# Mutational analysis of a minibinder against isopentenyl-diphosphate Delta-isomerase

The target is a bacterial isopentenyl-diphosphate Delta-isomerase, an enzyme of isoprenoid biosynthesis. Its site combines an aromatic patch on β-strands with a rim of helices and loops bearing several arginines. The binder is a 65-residue, three-helix miniprotein. All structures, and all gains, losses and ties in binding, are computed rather than measured.

Target sequence: MTRNTSEEQLILVDERNRATGSAGKTAIHRAGLLHRAFSIFVVDARGRIVVQQRSPDKYHSGGLWANSCCGHPRCGERTIAAARRRLREELGVTSALSFGFFARYQAALGNGMHENEFVYVYFGRLKSAPRPDPAEIADIAHLSFDDIGRRIARDPHAFTFWFKHYFRNHGAEIARLTEQASRLPAM

Starting binder sequence: MSIEEMTSDQLVDRIVEVKQRIYQREANEADEVLRRILKEMAISDLRELLQELKEALELVEKARQ

Backbone model:
Amino acid sequence: MTRNTSEEQLILVDERNRATGSAGKTAIHRAGLLHRAFSIFVVDARGRIVVQQRSPDKYHSGGLWANSCCGHPRCGERTIAAARRRLREELGVTSALSFGFFARYQAALGNGMHENEFVYVYFGRLKSAPRPDPAEIADIAHLSFDDIGRRIARDPHAFTFWFKHYFRNHGAEIARLTEQASRLPAM
Amino acid sequence: MSIEEMTSDQLVDRIVEVKQRIYQREANEADEVLRRILKEMAISDLRELLQELKEALELVEKARQ
Repeated sequence: MTRNTSEEQLILVDERNRATGSAGKTAIHRAGLLHRAFSIFVVDARGRIVVQQRSPDKYHSGGLWANSCCGHPRCGERTIAAARRRLREELGVTSALSFGFFARYQAALGNGMHENEFVYVYFGRLKSAPRPDPAEIADIAHLSFDDIGRRIARDPHAFTFWFKHYFRNHGAEIARLTEQASRLPAM
Repeated sequence: MSIEEMTSDQLVDRIVEVKQRIYQREANEADEVLRRILKEMAISDLRELLQELKEALELVEKARQ
């Protein structure tokens, strides 16, 4: 079997978040394999959450609104390092990220793609105005926790599965941790 | 003491106290869930998570000085 050394290798985990191996990103999402991931909520000085509209060119969930940034640690990469790396890549900013909670979900995403993830969710405060990468992000907005909840209730189809999952299952934690993050100095 | 017997200052104090108790209960429930997950994780992952949390706490404490 020819090894594809250019394909991103992600960390497979069991239901207890213990590393069990690795696999390529495409195979993982096609087969729905349980893997480690991260999500990021960054807030501005007023406590509004930076949300992104995914580029329509993304291979799943294109054009939908999501939290600030998501991604996967690579094999050998610490999860917080991967989170910081993707924050810089997608939004052009840095933040002193702090772990908030774990999330666990599984969903069919369309086009034969699936997410099956054990997620580290991080919180932080913006140091500077975001400079989104247009290849990844079609648009950004700064919305309060309450505004996001209202928008999801009114038009749930405009939002990614995982963003809705976080608000449905972790709403109190998000409200608390974004308030705490808004009080951090610009770091 | 009944609500009708409290002074304005006592009512303010009581309101703040009750809000804190509600918040603490919610935080305790979230902490119980987190503890359950952490107890099943590999020790190397726990060490990494603790290290990153200590670094975050140090930044918070320095900013308040």

Initially, the binder's second helix lies across target Phe99, Phe102 and Phe118, while its third runs past target Arg36, Ile80 and Tyr122. Each step mutates the best design so far, called the reference.

## Step 1: L38P

L38P replaces a leucine in the binder's second helix that rests on target Phe102. Predicted affinity is far lower, and no reliable complex emerges. Proline lacks a backbone amide hydrogen and has less nonpolar reach, so it probably disturbs both the helix and its packing.

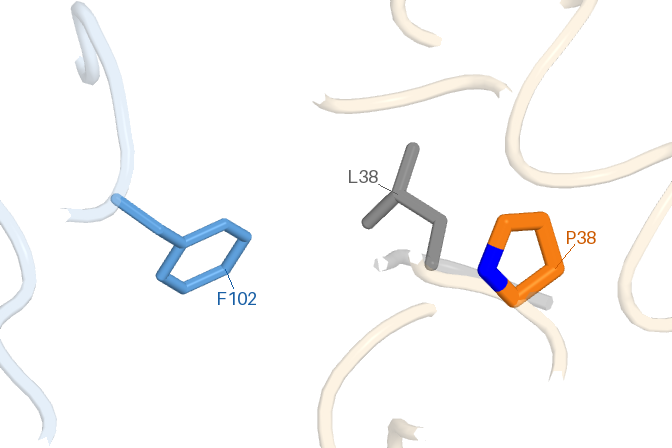
L38P beside target Phe102, with the old side chain gray, the new one orange and target residues blue. Dashes in these pictures mark polar contacts in a single prediction; the text goes by what most predictions agree on, which may be fewer bonds.

## Step 2: T7N, E26G and A56R

Binder loop residues Thr7 and Glu26 have no persistent target contact, while Ala56, in the third helix, grazes target Leu97 and Ser98. With T7N, E26G and A56R together, the modelled interface deteriorates sharply and the binder's placement becomes uncertain. A long, charged arginine may fit poorly in alanine's space, although its effect is not isolated.

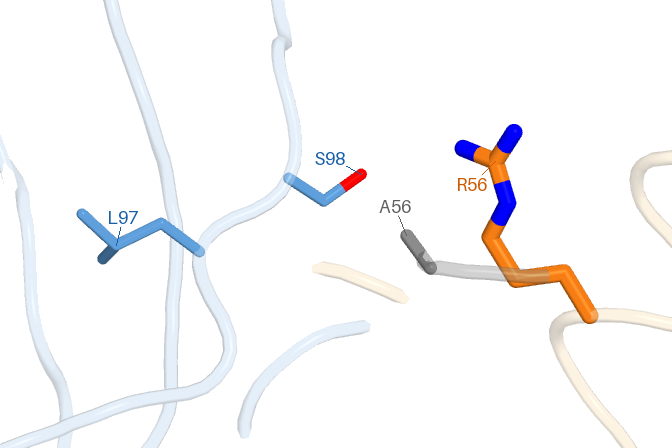
A56R near target Leu97 and Ser98, with the variant laid onto the reference pose.

## Step 3: Q24N

Q24N shortens an amide side chain in the loop after the binder's first helix, where Gln24 makes no steady contact with the target. Predicted affinity is much higher, and the variant becomes the reference.

Asn24 also stays clear of the target. However, binder Lys19 now packs against target Gly100 and hydrogen-bonds to its backbone, and binder Tyr23 bonds to the backbone of target Ser98. Asparagine readily adopts turn conformations, so it may help the loop seat the first helix against the strand.

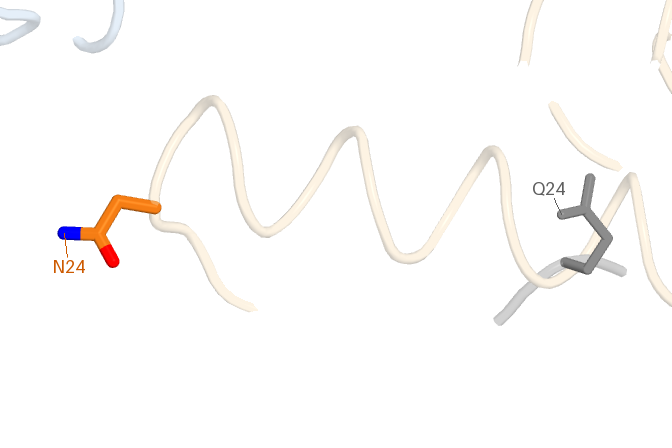
Q24N, with the old binder laid onto the new pose and no target residue near enough to draw.

## Step 4: K19F

K19F puts an aromatic ring in the first helix, replacing the lysine bonded to target Gly100. Predicted affinity is essentially unchanged, so the reference stands. Phe19 packs against target Phe99 and Gly100, but the lysine's hydrogen bond disappears, as does that from binder Tyr23 to target Ser98. Binder Arg25 also approaches the like-charged target Arg176. Added packing may offset these costs.

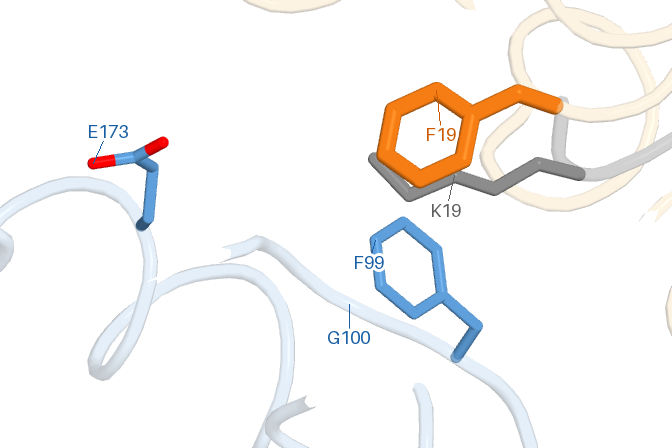
K19F with target Phe99, Gly100 and Glu173.

## Step 5: N28G, L34F and E55K

Binder Asn28 brushes target Arg176 from the loop, Leu34 in the second helix sits against target Phe99 and Phe102, and Glu55 in the third has no lasting contact. Combining N28G, L34F and E55K gives a far lower predicted affinity and no dependable pose. Phenylalanine could crowd the aromatic patch, but added loop flexibility or the charge reversal could also be responsible.

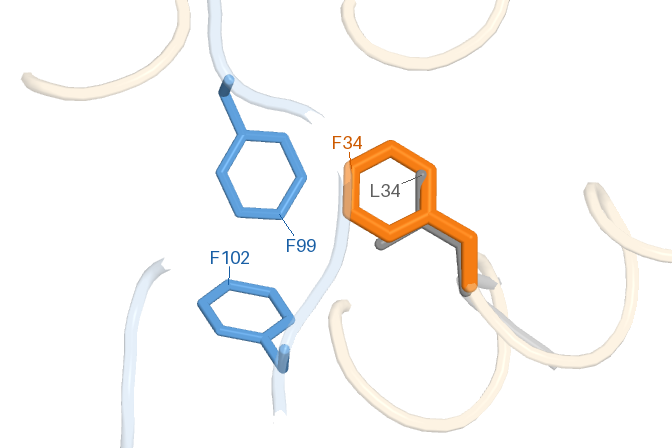
L34F beside target Phe99 and Phe102, with the variant superposed on the reference pose.

## Step 6: E52Y

In the third helix, E52Y replaces a glutamate that packs against target Ile80 and Tyr122 and hydrogen-bonds to the latter. The modelled interface deteriorates severely, leaving no convincing arrangement of the two proteins. The rigid ring is probably too bulky here, and it sacrifices a carboxylate well suited to accepting the target tyrosine's hydrogen bond.

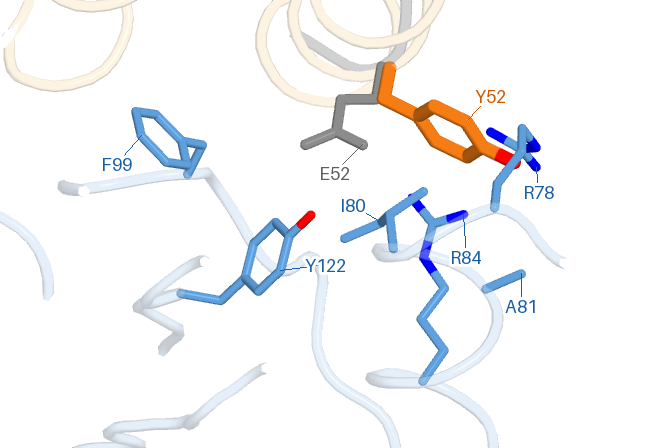
E52Y overlaid on the reference pose, near target Arg78, Ile80, Arg84, Phe99 and Tyr122.

## Step 7: A30P, L34R and E52Q

A30P and L34R alter second-helix residues that contact target Glu173 and the Phe99–Phe102 pair, respectively, while E52Q neutralizes the partner of target Tyr122. Predicted affinity is again much lower, and the complex cannot be modelled with confidence. A helical proline and a charge within a nonpolar contact are both plausible causes, so the milder E52Q cannot be judged separately.

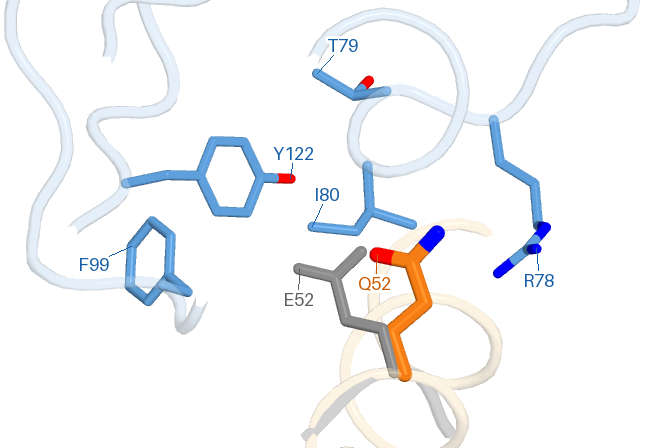
E52Q placed on the reference pose, near target Arg78, Ile80, Phe99 and Tyr122.

## Step 8: K19L

K19L substitutes a branched hydrocarbon for the lysine that contacts target Gly100. The modelled interface is about as good as before, and lysine is retained. Leu19 packs on target Phe99 instead, while binder Glu52 loses its packing against target Tyr122. As with phenylalanine, nonpolar contact seems able to stand in for the lysine's hydrogen bond.

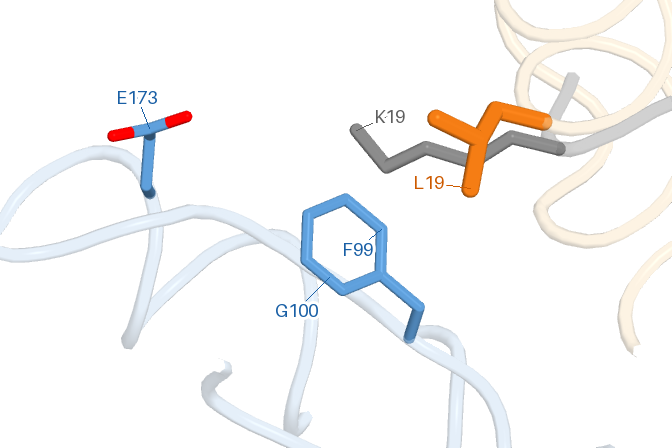
K19L with target Phe99, Gly100 and Glu173.

## Step 9: V60I

V60I enlarges a valine late in the third helix that touches target Leu184. Predicted affinity holds steady, and the mutation is not kept. Ile60 meets the same leucine, suggesting that the extra carbon finds little more to cover.

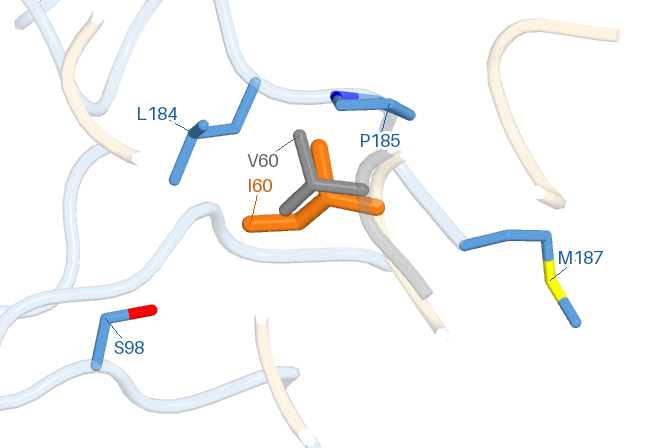
V60I near target Ser98, Leu184, Pro185 and Met187.

## Step 10: R25I, E26G and N28S

R25I, E26G and N28S remodel the loop between the first two helices. Beforehand, binder Arg25 packs against target Gln180, Glu26 has no stable contact, and Asn28 only skims target Arg176. The modelled interface improves, and all three mutations join Q24N in the new reference.

Ile25 packs against both Arg176 and Gln180 of the target, while Ser28 and the backbone of Gly26 hydrogen-bond to Arg176. Binder Lys19 gains contact with target Leu177, though it also nears the positive Arg176. An uncharged loop offering packing and hydrogen-bond acceptors plausibly suits this arginine, but no single mutation can be credited.

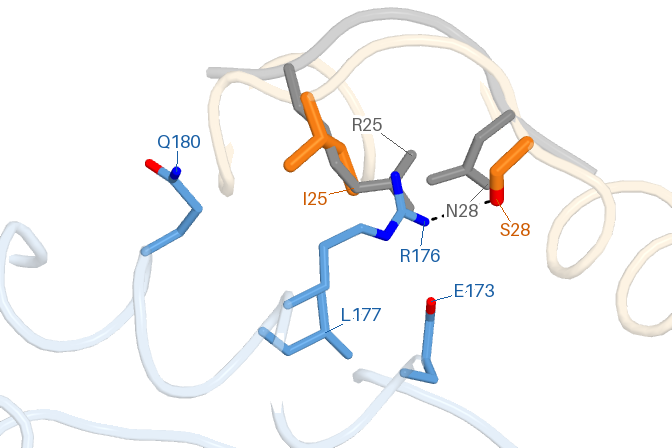
R25I and N28S with target Glu173, Arg176, Leu177 and Gln180.

## Step 11: L53V

L53V trims a third-helix leucine that makes only glancing contact with target Phe99. There is no appreciable change in predicted affinity, and the reference is kept. Val53 touches Phe99 just as lightly, and binder Glu52 packs against target Tyr122 again. Position 53 appears to contribute little directly.

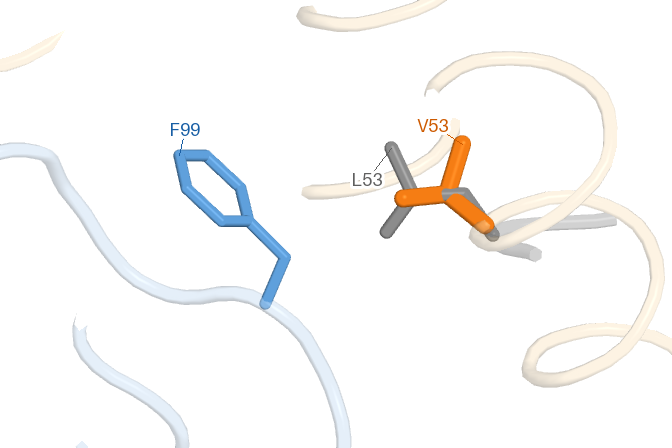
L53V beside target Phe99.

## Step 12: I22V, Y23F and E52L

I22V shortens a first-helix residue that grazes target Ser98 and Leu184. Y23F removes the hydroxyl from its neighbour, which bonds to the backbone of target Ser98 and Phe99 and packs against them and against Phe123, Leu177 and Gln180. E52L replaces the glutamate bonded to target Tyr122. Predicted affinity is lower, and the variant is discarded.

Val22 remains peripheral, Phe23 keeps most of the ring's packing, and Leu52 lies against target Ile80 and Tyr122. The hydrogen bonds from both 23 and 52 are gone, which likely explains the decline, although their shares are unknown.

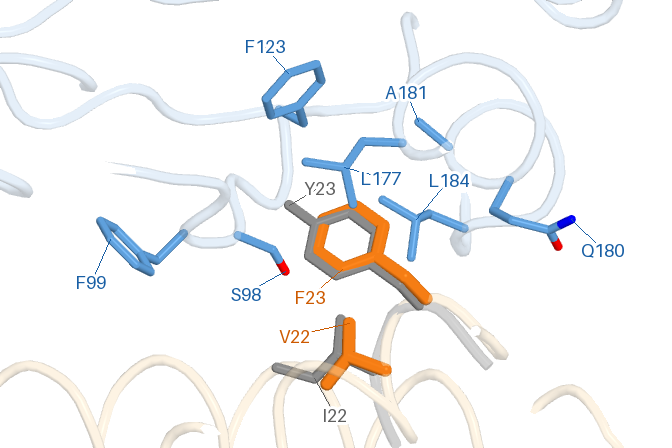
Y23F and I22V with target Ser98, Phe99, Phe123, Leu177, Gln180 and Leu184.

## Step 13: I25Y

I25Y introduces a ring at the loop position that packs against target Arg176 and Gln180. The modelled interface neither improves nor deteriorates, so isoleucine stays. Tyr25 contacts only Arg176, and binder Gly26 loses its hydrogen bond. Binder Lys19 is no longer close to that arginine, and reduced repulsion may compensate.

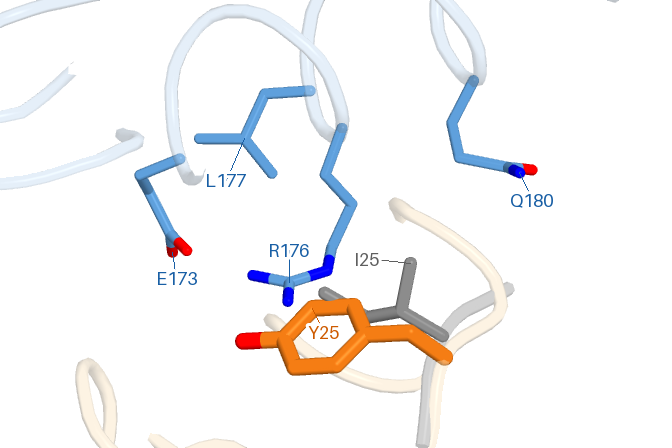
I25Y with target Glu173, Arg176, Leu177 and Gln180.

## Step 14: I22R, I25L and E40F

I22R changes the residue skimming target Ser98 and Leu184, and I25L the one against target Arg176 and Gln180. E40F replaces a second-helix glutamate that packs on target Arg16 and makes a backbone hydrogen bond to Arg18. Predicted affinity remains comparable, and none is adopted.

Arg22 packs against and bonds to target Ser98, while binder Leu49 and Leu53 gain packing on the aromatic patch. Conversely, Leu25 retains only Gln180, Phe40 retains only Arg16, and Gly26 loses its bond. Gains and losses apparently cancel.

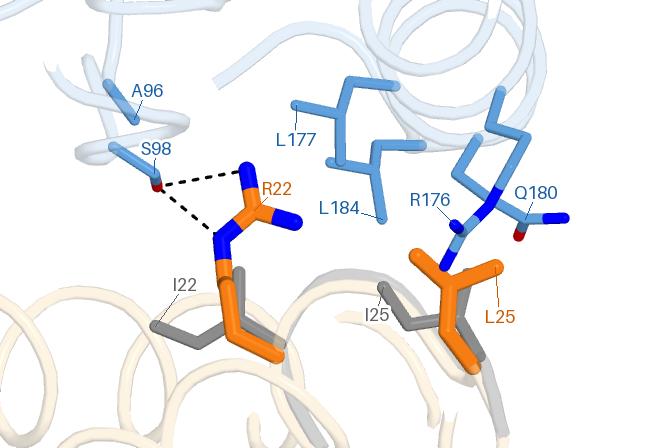
I25L and I22R with target Ser98, Arg176, Leu177, Gln180 and Leu184.

## Step 15: A56V

A56V adds bulk to the third-helix alanine lying lightly against target Leu97 and Ser98. Predicted affinity is much the same, leaving the reference in place. Val56 additionally reaches target Arg84 and Ala96, but all its contacts are faint. There seems to be room for modest growth without useful packing.

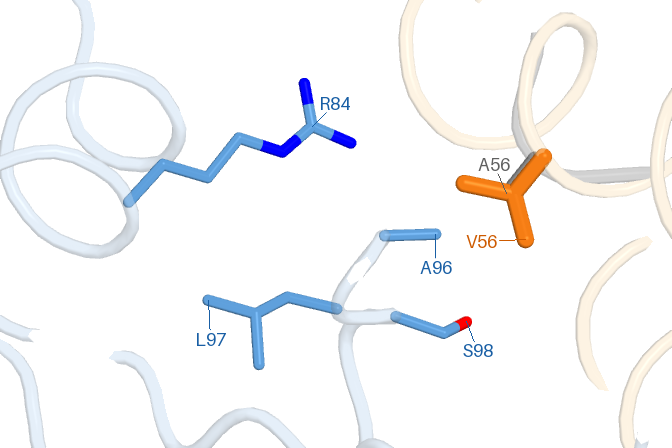
A56V near target Arg84, Ala96, Leu97 and Ser98.

## Step 16: I25N, G26F and D45N

I25N and G26F alter loop residues that engage target Arg176, with Ile25 also touching Gln180. D45N neutralizes a third-helix aspartate that forms a salt bridge with target Arg36. The modelled interface deteriorates, and the mutations are dropped.

Asn25 bonds to target Arg176 and binder Ala27 packs against it, but Phe26 makes no steady contact and Ser28 loses its hydrogen bond. Asn45 merely brushes target Arg36 and the Arg16–Arg18 loop. The lost salt bridge, the rearranged binder loop, or both could account for the result.

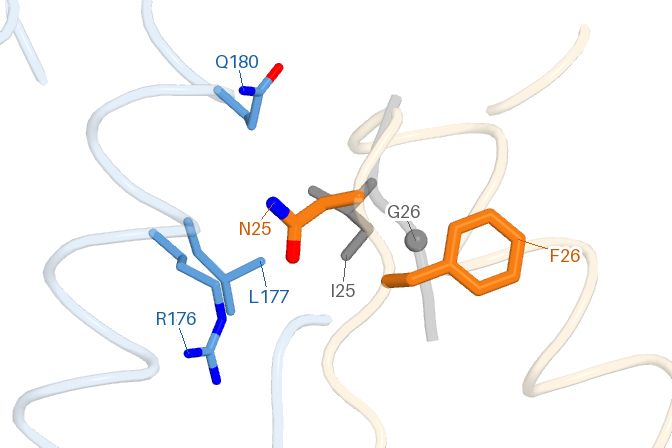
I25N and G26F with target Arg176, Leu177 and Gln180.

## Step 17: E40D

E40D shortens the acidic residue that contacts target Arg16 and Arg18. Predicted affinity is maintained, and glutamate remains in the reference. Asp40 preserves both the packing and the backbone hydrogen bond, suggesting that side-chain length matters little here.

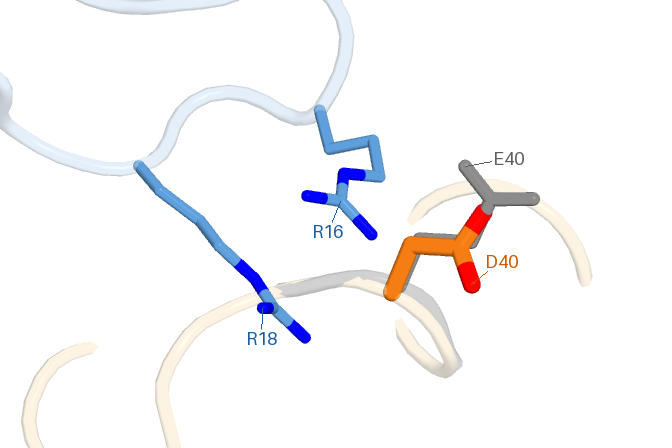
E40D with target Arg16 and Arg18.

## Step 18: V60I

V60I is now made in the reference with the remodelled loop, where Val60 rests on target Pro185. The modelled interface is effectively equivalent, and valine is kept. Ile60 contacts target Leu184 and Met187 instead, apparently exchanging one small nonpolar contact for another.

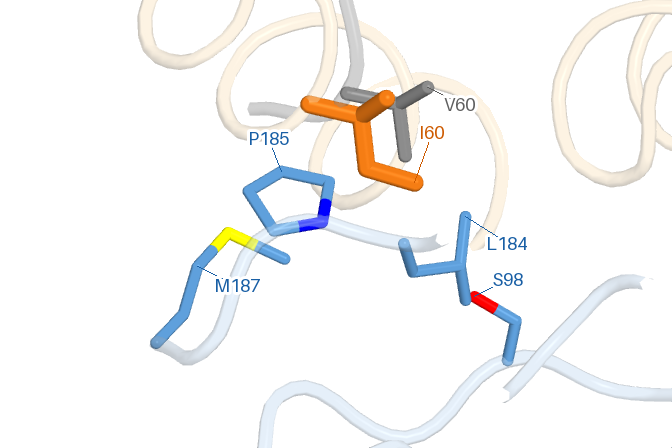
V60I beside target Ser98, Leu184, Pro185 and Met187.

## The resulting design

The best design is that of step 10, carrying Q24N, R25I, E26G and N28S, all in one loop. Its complex is modelled with confidence, and its predicted affinity is far higher than at the start.

Final binder sequence: MSIEEMTSDQLVDRIVEVKQRIYNIGASEADEVLRRILKEMAISDLRELLQELKEALELVEKARQ

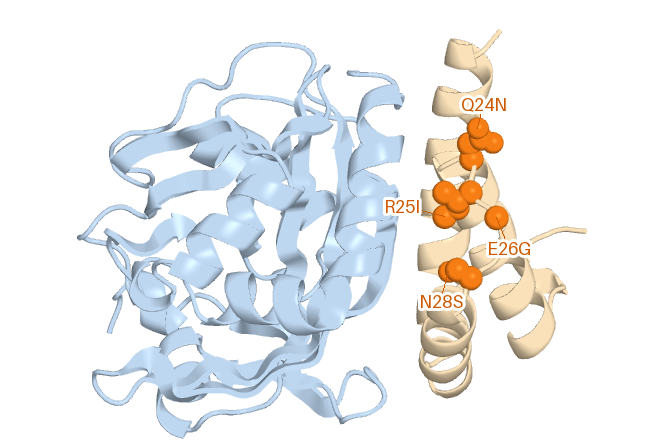
The final complex, with the target pale blue, the binder pale orange and side chains that differ from the start as orange spheres.

## What the target asks of a binder

The predictions favor nonpolar side chains over target Phe99, Phe102 and Phe118, supplied by binder Leu34, Ile37, Leu38, Met41 and Leu49. Around this core they favor specific polar partners: Tyr23 for the backbone of target Ser98 and Phe99, Glu52 for target Tyr122, and Asp45 for target Arg36. The evidence for Tyr23 and Asp45 comes only from combined mutations.

In the binder loop, they favor asparagine at 24, the only individually demonstrated gain, followed by the combination of Ile25, Gly26 and Ser28 around target Arg176. Lys19 bonds to target Gly100 and forms a salt bridge with Glu173, yet nonpolar replacements performed similarly before the loop was remodelled. Positions 40, 53, 56 and 60 accept conservative changes without predicted benefit.

The clearest things to avoid are proline at 38 and tyrosine at 52. Proline at 30, phenylalanine or arginine at 34, and arginine at 56 also warrant caution, although each was tested only alongside other mutations.